The target was the DUF1440 domain-containing protein from Halobacteriales.

Target sequence: MAGFLAGVVATVWKTATAITGRRQGLTALPSPFPLALIERIVGADAPRTTRYPVAAVSHLGYGGTMGAVFALLWPRGDGPRGAAWGAFLWVIQQAVFFPFVGWGPFGRDLSRTASLETLLHHLIYGLALGVLTRDGPEDR

Starting antibody Fv, numbered sequentially along each chain: VH: EVQLQQSGAEVVRSGASVKLSCTASGFKRYNYRIHWVKQRPEKGLEWIGAIHPNLGKTEYVPKFQGKATMTADTSSNTAYLQLSSLTSEDTAVYYCNALIKKGDDDYRYWGQGTLVTVSA VL: DIVMTQSQKFMSTSVGDRVSITCKASQNILNDLAWYQQKPGQSPKLMIYFATTRATGVPDRFTGSGSGTDFTLTISNMQSEDLADYFCQQKYDDPFTFGAGTKLELK

Backbone model:
Amino acid sequence: MAGFLAGVVATVWKTATAITGRRQGLTALPSPFPLALIERIVGADAPRTTRYPVAAVSHLGYGGTMGAVFALLWPRGDGPRGAAWGAFLWVIQQAVFFPFVGWGPFGRDLSRTASLETLLHHLIYGLALGVLTRDGPEDR
Amino acid sequence: EVQLQQSGAEVVRSGASVKLSCTASGFKRYNYRIHWVKQRPEKGLEWIGAIHPNLGKTEYVPKFQGKATMTADTSSNTAYLQLSSLTSEDTAVYYCNALIKKGDDDYRYWGQGTLVTVSA
Amino acid sequence: DIVMTQSQKFMSTSVGDRVSITCKASQNILNDLAWYQQKPGQSPKLMIYFATTRATGVPDRFTGSGSGTDFTLTISNMQSEDLADYFCQQKYDDPFTFGAGTKLELK
């Protein structure tokens, strides 16, 4: 499966688990992270009909792009490499994007539980990505 | 300190134009829209439109197309509302406002309002 | 454009009363509804956003409820400083239209 497409599919699985957990009240996040990120960029005062679609497209685009990068680094993926990639992306989120949206590095200004919740989401993404790319070209 | 400071009251002749200003202080770390709202005496609030200063994007209510022109100068953090072809129906207080998200909380800051009086 | 309707223009009330102000949207706006308070000679003040969330510094006696098309601002234990105009505004889509307002008056 192409790396970008694998990244998009993995993002869908990650998002489905995040939505399920949020509907069951099992989240420490005040809002979905992609929405919080887009609101920081376009302003929280942009209309809902702009914020939500832009967040969705950007979320899938980012997940797809990071899947493509993963496939370039490891043309034949596996679960452990995918999980490691997911964890790496989580560190970037926590060190760069959490401070950017006002939640502090590793959830310092929000909650450590929220930070760990997103780790689970990124591991799900990474494992899915690794599995979806395991039939890729050898020796890339 | 975050605030919006508007220009002073204006008395202008019918048929003329006026340009109102709204200067944002404390907003430079935020990406925001400046909204303009009209309020005639004993009337409700009417949304005129909004400008995204950094993107230059504007949105207008159809009835204010051609009447109102919004611009912004990012170097001075100032948004402008120009009203043209003034009539007595343009006599109103004009507010600017903007929303900033701090952590999980929304804060909406309003300017003090600028009274525009259109004389015959 | 989304039309916001506040059916009561004036409401008479007394200190200590429970007051409910209604707002109806012409289409589903989910929870993208804000309530503003405006006293004479002052700028509007945000009271409630996302239909139910109190803005910072707003007393607990102000409660927002509803979703979709029907929204209510409730003031429990009415105080004299709560006499003002109250406006709803939708933030679902541009233009961010306002309701016509409801003025609270003493009996």

All structures and binding outcomes described here were predicted by computation, and none came from an assay.

## Step 1: VL 92, 93 and 96

VL Y92->N + D93->T + F96->L altered CDR-L3. Y92 had lain against target R48 and T49 and formed backbone hydrogen bonds with both, D93 had hydrogen-bonded to target T49, and F96 had touched target P47. The result was a large predicted loss, so the starting design remained the template, the best design so far. The variant could not be placed reliably on the target, and no single substitution could be blamed.

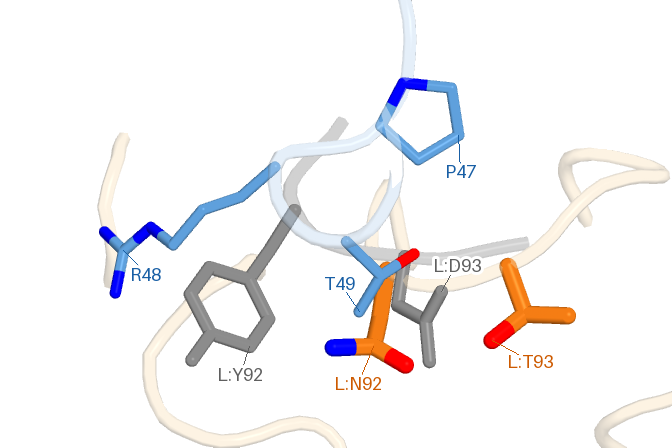
VL Y92->N and D93->T beside target P47, R48 and T49, with old side chains gray, new ones orange and target residues blue. Only one of the repeated predictions is pictured each time, with dashes for its possible hydrogen bonds; the discussion ignores those that don't recur across predictions.

## Step 2: VH 104

VH D104->F replaced a CDR-H3 aspartate that rested against target P30. Predicted binding improved, and the variant became the template. The phenylalanine reached target L29 as well as P30, and this nonpolar stretch of loop probably suited a ring better than a carboxylate.

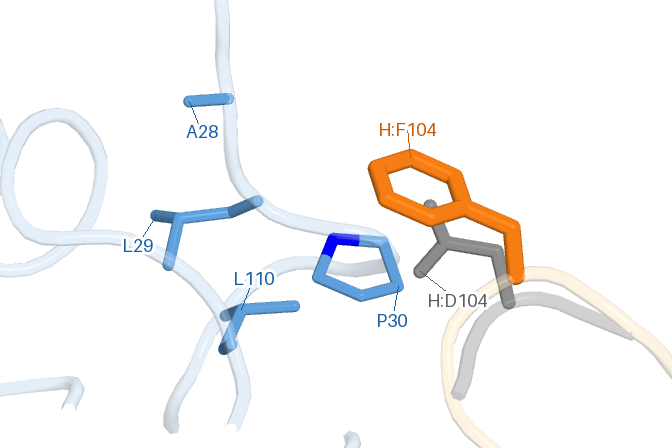
VH D104->F near target A28, L29, P30 and L110, with the old binder superimposed on the new pose.

## Step 3: VL 32

VL D32->E lengthened a CDR-L1 acid that formed a salt bridge with target R48. Predicted affinity was much lower, and the template was kept. The binder adopted a different pose, in which the glutamate still touched R48 but paired with target R51. The extra methylene may have spoiled the original pairing in these surroundings.

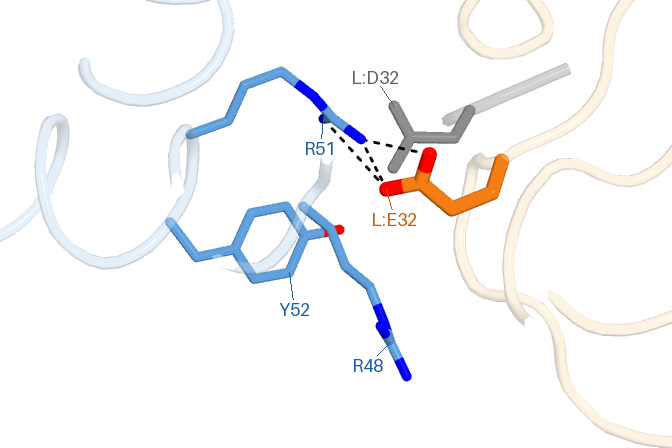
VL D32->E near target R48, R51 and Y52, with the old binder superimposed on the new pose.

## Step 4: VL 30, 32 and 94

VL L30->I + D32->E + D94->Y combined the same glutamate with two other substitutions. L30 and D32 had contacted target R48, and D94 target P47. This gave a predicted gain, and all three entered the template.

VL E32 now bridged both target R48 and R51, while I30 and Y94 kept their predecessors' partners. VH R33 took over from VH H52 in hydrogen-bonding to the target V42 backbone. One or both accompanying substitutions probably helped the glutamate reach both arginines, but their roles were not separated.

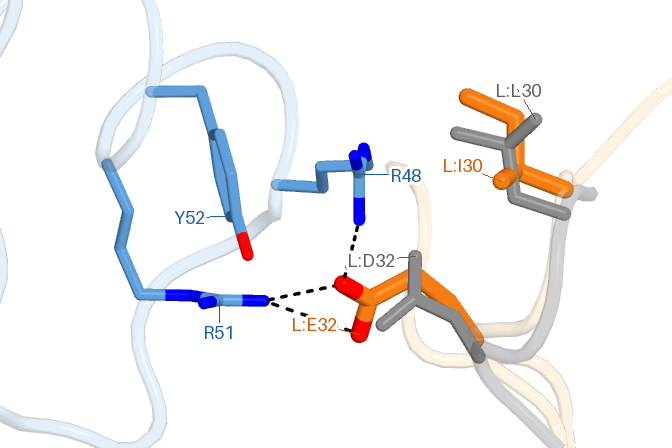
VL D32->E and L30->I beside target R48, R51 and Y52.

## Step 5: VH 106

VH D106->L removed a CDR-H3 charge that had no persistent contact with the target. Predicted binding was essentially unchanged, and the template stood. The leucine found no partner either, and a new salt bridge between VH K101 and target E39 brought no evident benefit.

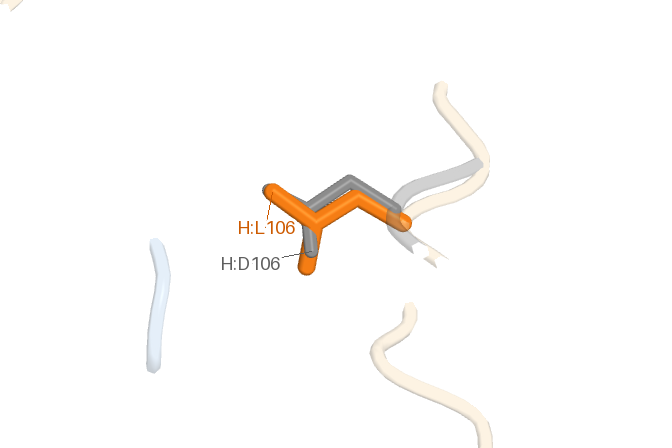
VH D106->L, with no target residue near enough to be drawn.

## Step 6: VL 31

VL N31->D put an acid in place of an amide that hydrogen-bonded to target R48. Predicted affinity stayed about level, so the asparagine was retained. The hydrogen bond became a salt bridge, but VH F104 lost touch with target L29. A second acid may have offered little to an arginine already paired with VL E32.

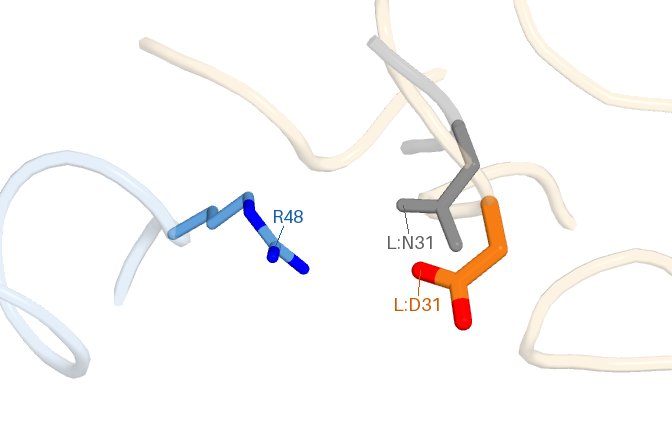
VL N31->D beside target R48.

## Step 7: VH 29 and 108, VL 30

In VH R29->L + VH R108->E + VL I30->G, the old residues had supplied, respectively, a backbone hydrogen bond to target R40, a salt bridge to target D45 and packing against target R48. The combination was predicted to weaken binding and was dropped.

Neither new VH residue held a contact, the glycine only grazed R48, and VH F104 left target L29 and P30. Lost packing and an added acid near D45 were both plausible causes.

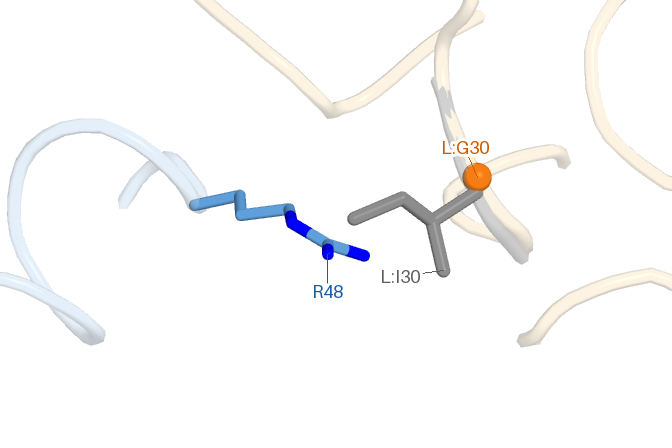
VL I30->G near target R48, with the old binder superimposed on the new pose.

## Step 8: VL 92

VL Y92->E exchanged the ring lying against target R48 and T49 for an acid. Predicted binding was reduced, and the tyrosine stayed. The glutamate preserved the backbone hydrogen bonds and formed a salt bridge with R48, but VL E32 lost its own bridge to that arginine. The new pair apparently displaced an existing one.

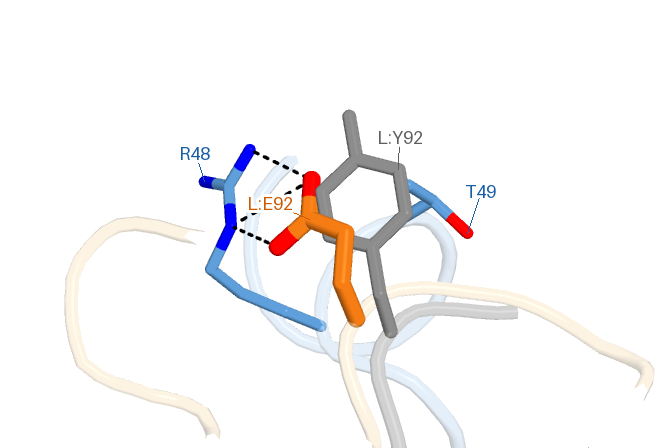
VL Y92->E beside target R48 and T49.

## Step 9: VH 33

VH R33->Y replaced a CDR-H1 arginine that hydrogen-bonded to the target V42 backbone and touched target D45 and A46. A large predicted loss followed, leaving the template as it was. The tyrosine lay along target D45, A46 and P47 without that hydrogen bond. The pose shifted, and VH L99, VH F104 and VL I30 each gave up packing, which suggested that the rigid ring fitted only at a cost elsewhere.

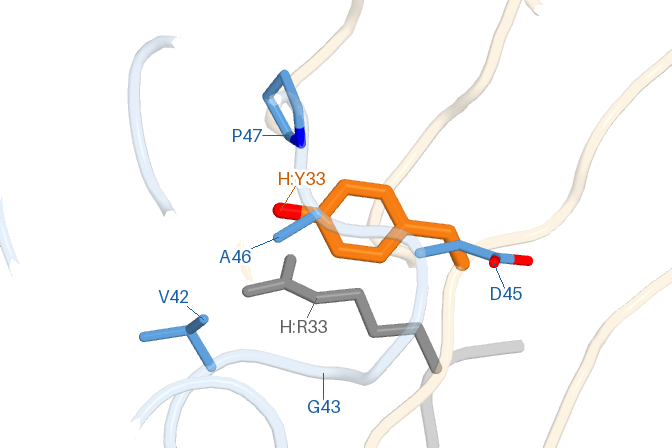
VH R33->Y among target V42, G43, D45, A46 and P47.

## Step 10: VL 92

VL Y92->S put a small polar side chain where the ring had met target R48 and T49. Predicted affinity was lower, and the serine was not adopted. It kept the backbone hydrogen bonds and added a hydrogen bond to R48, but the packing disappeared, as did the bridge from VL E32 to R48. Together with step 8, this suggested that the tyrosine held the arginine in position for that bridge.

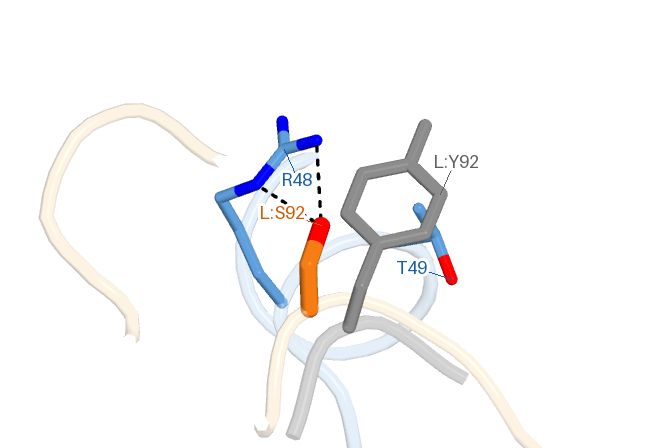
VL Y92->S beside target R48 and T49.

## Step 11: VL 94

VL Y94->I swapped the aromatic neighbor of target P47 for an aliphatic one. There was no clear predicted gain or loss, and the template kept its tyrosine. Isoleucine also rested against the proline, so a ring seemed unnecessary, although VH R33 lost its hydrogen bond to target V42.

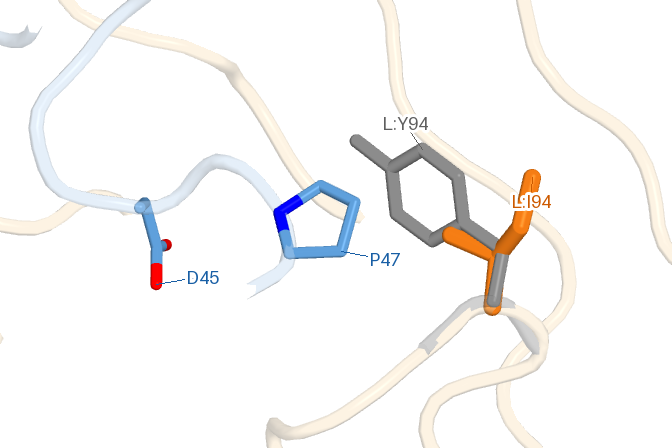
VL Y94->I near target D45 and P47.

## Step 12: VH 99 and 104, VL 92

VH L99->I + VH F104->I + VL Y92->E changed the residues covering target A44 and D45, L29 and P30, and R48 and T49, respectively. Predicted binding was reduced, and none was carried forward.

The isoleucines no longer reached target A44 and L29, and VL E92 again took the R48 salt bridge from VL E32. Target D45 traded its bridges with VH R108 and VL K91 for one with VH R33. Since Y92->E alone had given a predicted loss, the effect of the isoleucines remained uncertain.

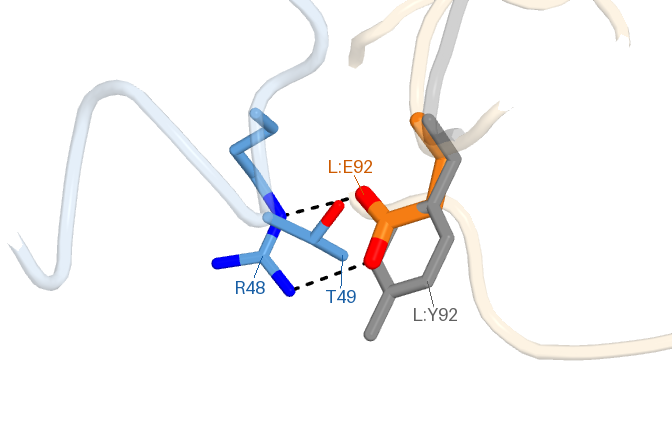
VL Y92->E with target R48 and T49.

## Step 13: VH 52

VH H52->N changed a CDR-H2 histidine that only brushed target I41 and V42. Predicted binding was about the same, and the template was retained. The asparagine made just a glancing contact with V42, so the position probably contributed little in this template.

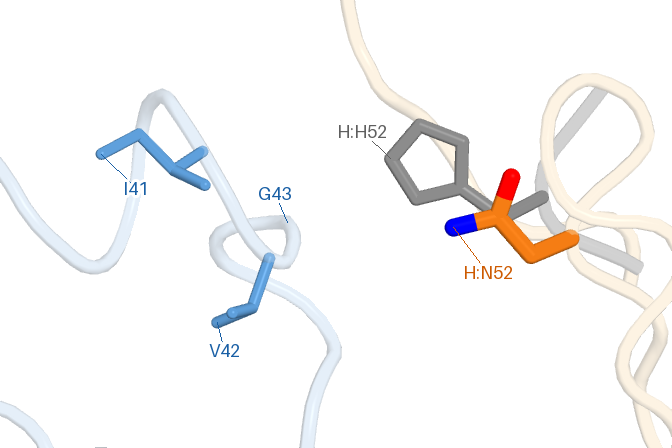
VH H52->N near target I41, V42 and G43.

## Step 14: VH 33, 104 and 108

VH R33->G + F104->L + R108->F removed two arginines beside target D45, along with the ring against target L29 and P30. Predicted affinity hardly moved, and the template stood.

VH G33 made a backbone hydrogen bond to D45, VH L104 touched target L110, and VH F108 had no lasting partner. VL K91 lost its bridge to D45, but new contacts from VH H52 to D45 and from VH L55 to target V42 may have compensated. In this combination, at least, VH 33 did not need arginine.

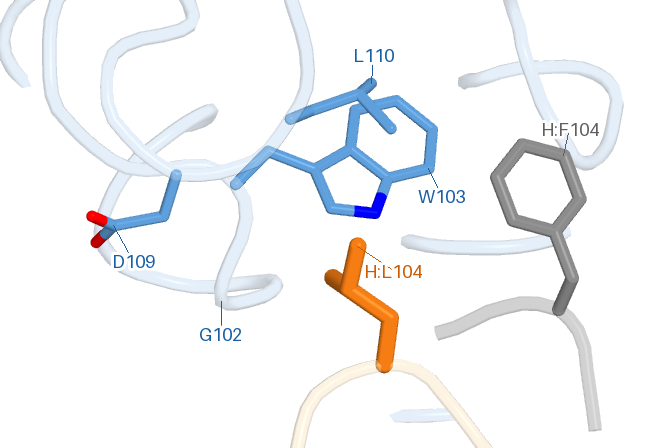
VH F104->L near target G102, W103, D109 and L110, with the old binder superimposed on the new pose.

## Step 15: VH 108

VH R108->N removed a salt-bridge partner of target D45. Predicted binding was effectively unchanged, and the arginine was kept. The asparagine did not engage the target, and VL K91 also lost its bridge to D45. VH R33 formed one instead, suggesting that nearby cations could stand in for one another.

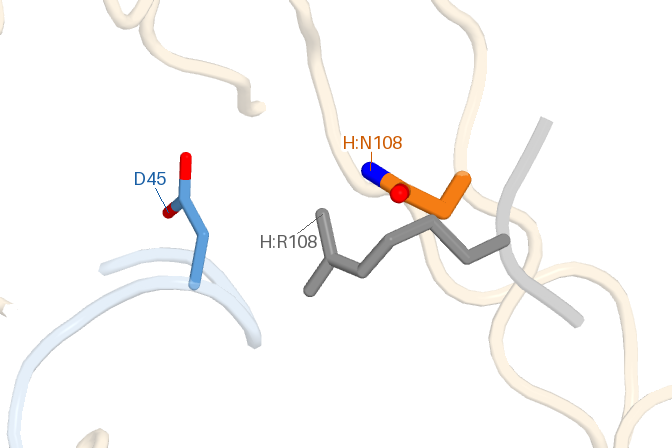
VH R108->N near target D45.

## Step 16: VH 31

VH N31->G deleted a CDR-H1 side chain that leaned on target R40 and hydrogen-bonded to the backbone of target R40 and I41. The substitution was predicted to strengthen binding and joined the template.

The glycine only skimmed target E39, R40, G43 and A44, while VH H52 gained packing with target V42 and VL F96 with target D45. The local contacts did not explain the predicted gain, although a smaller, more flexible residue may have let the surfaces settle together.

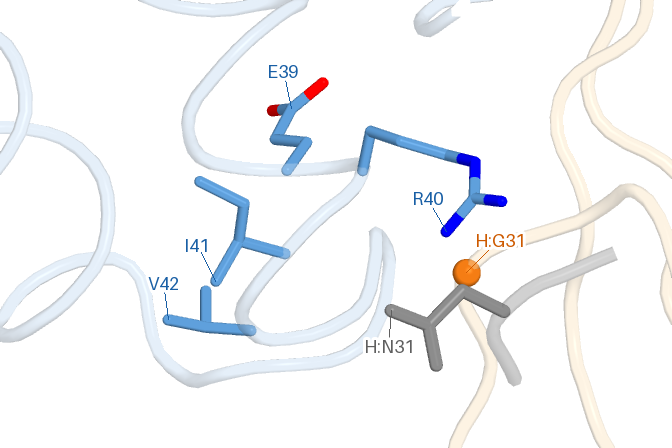
VH N31->G beside target E39, R40, I41 and V42.

## The resulting design and the target's preferences

The best design carried VH N31->G + D104->F and VL L30->I + D32->E + D94->Y. Its predicted binding was greatly improved over the start, and its interface was modelled with confidence.

Final sequence: VH: EVQLQQSGAEVVRSGASVKLSCTASGFKRYGYRIHWVKQRPEKGLEWIGAIHPNLGKTEYVPKFQGKATMTADTSSNTAYLQLSSLTSEDTAVYYCNALIKKGFDDYRYWGQGTLVTVSA VL: DIVMTQSQKFMSTSVGDRVSITCKASQNIINELAWYQQKPGQSPKLMIYFATTRATGVPDRFTGSGSGTDFTLTISNMQSEDLADYFCQQKYDYPFTFGAGTKLELK

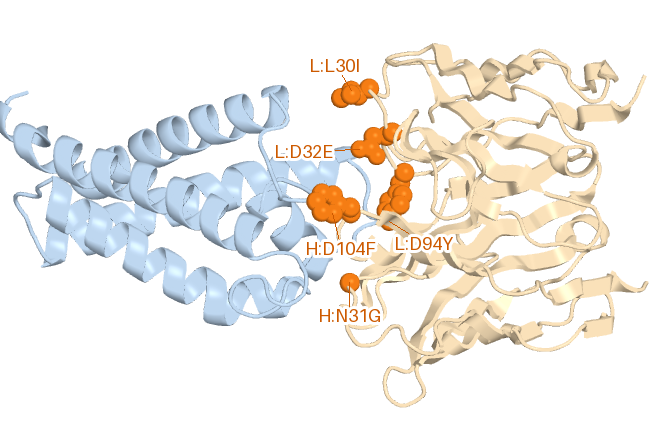
The whole final complex, with the target pale blue, the binder pale orange and side chains that differ from the start as orange spheres.

The predictions favored a binder that enclosed target R48. An acid at VL 32 paired with it, isoleucine at VL 30 and tyrosine at VL 92 lay against it, and the CDR-L3 backbone hydrogen-bonded to it and to target T49. Glutamate at VL 32 also reached target R51, but was favored only when VL I30 and Y94 came with it.

Nonpolar loop residues were best met by hydrophobic side chains: phenylalanine at VH 104 for target L29 and P30, and VL F96 with either tyrosine or isoleucine at VL 94 for target P47. Target D45 sat among VH H35, L99 and R108 and VL K91, although its charged partners appeared replaceable. At VH 31, glycine was preferred to asparagine.

The predictions disfavored tyrosine at VH 33 and glutamate or serine at VL 92. Every variant seen to break the salt bridge between VL 32 and target R48 had lower predicted affinity, even when it formed a new polar contact in exchange.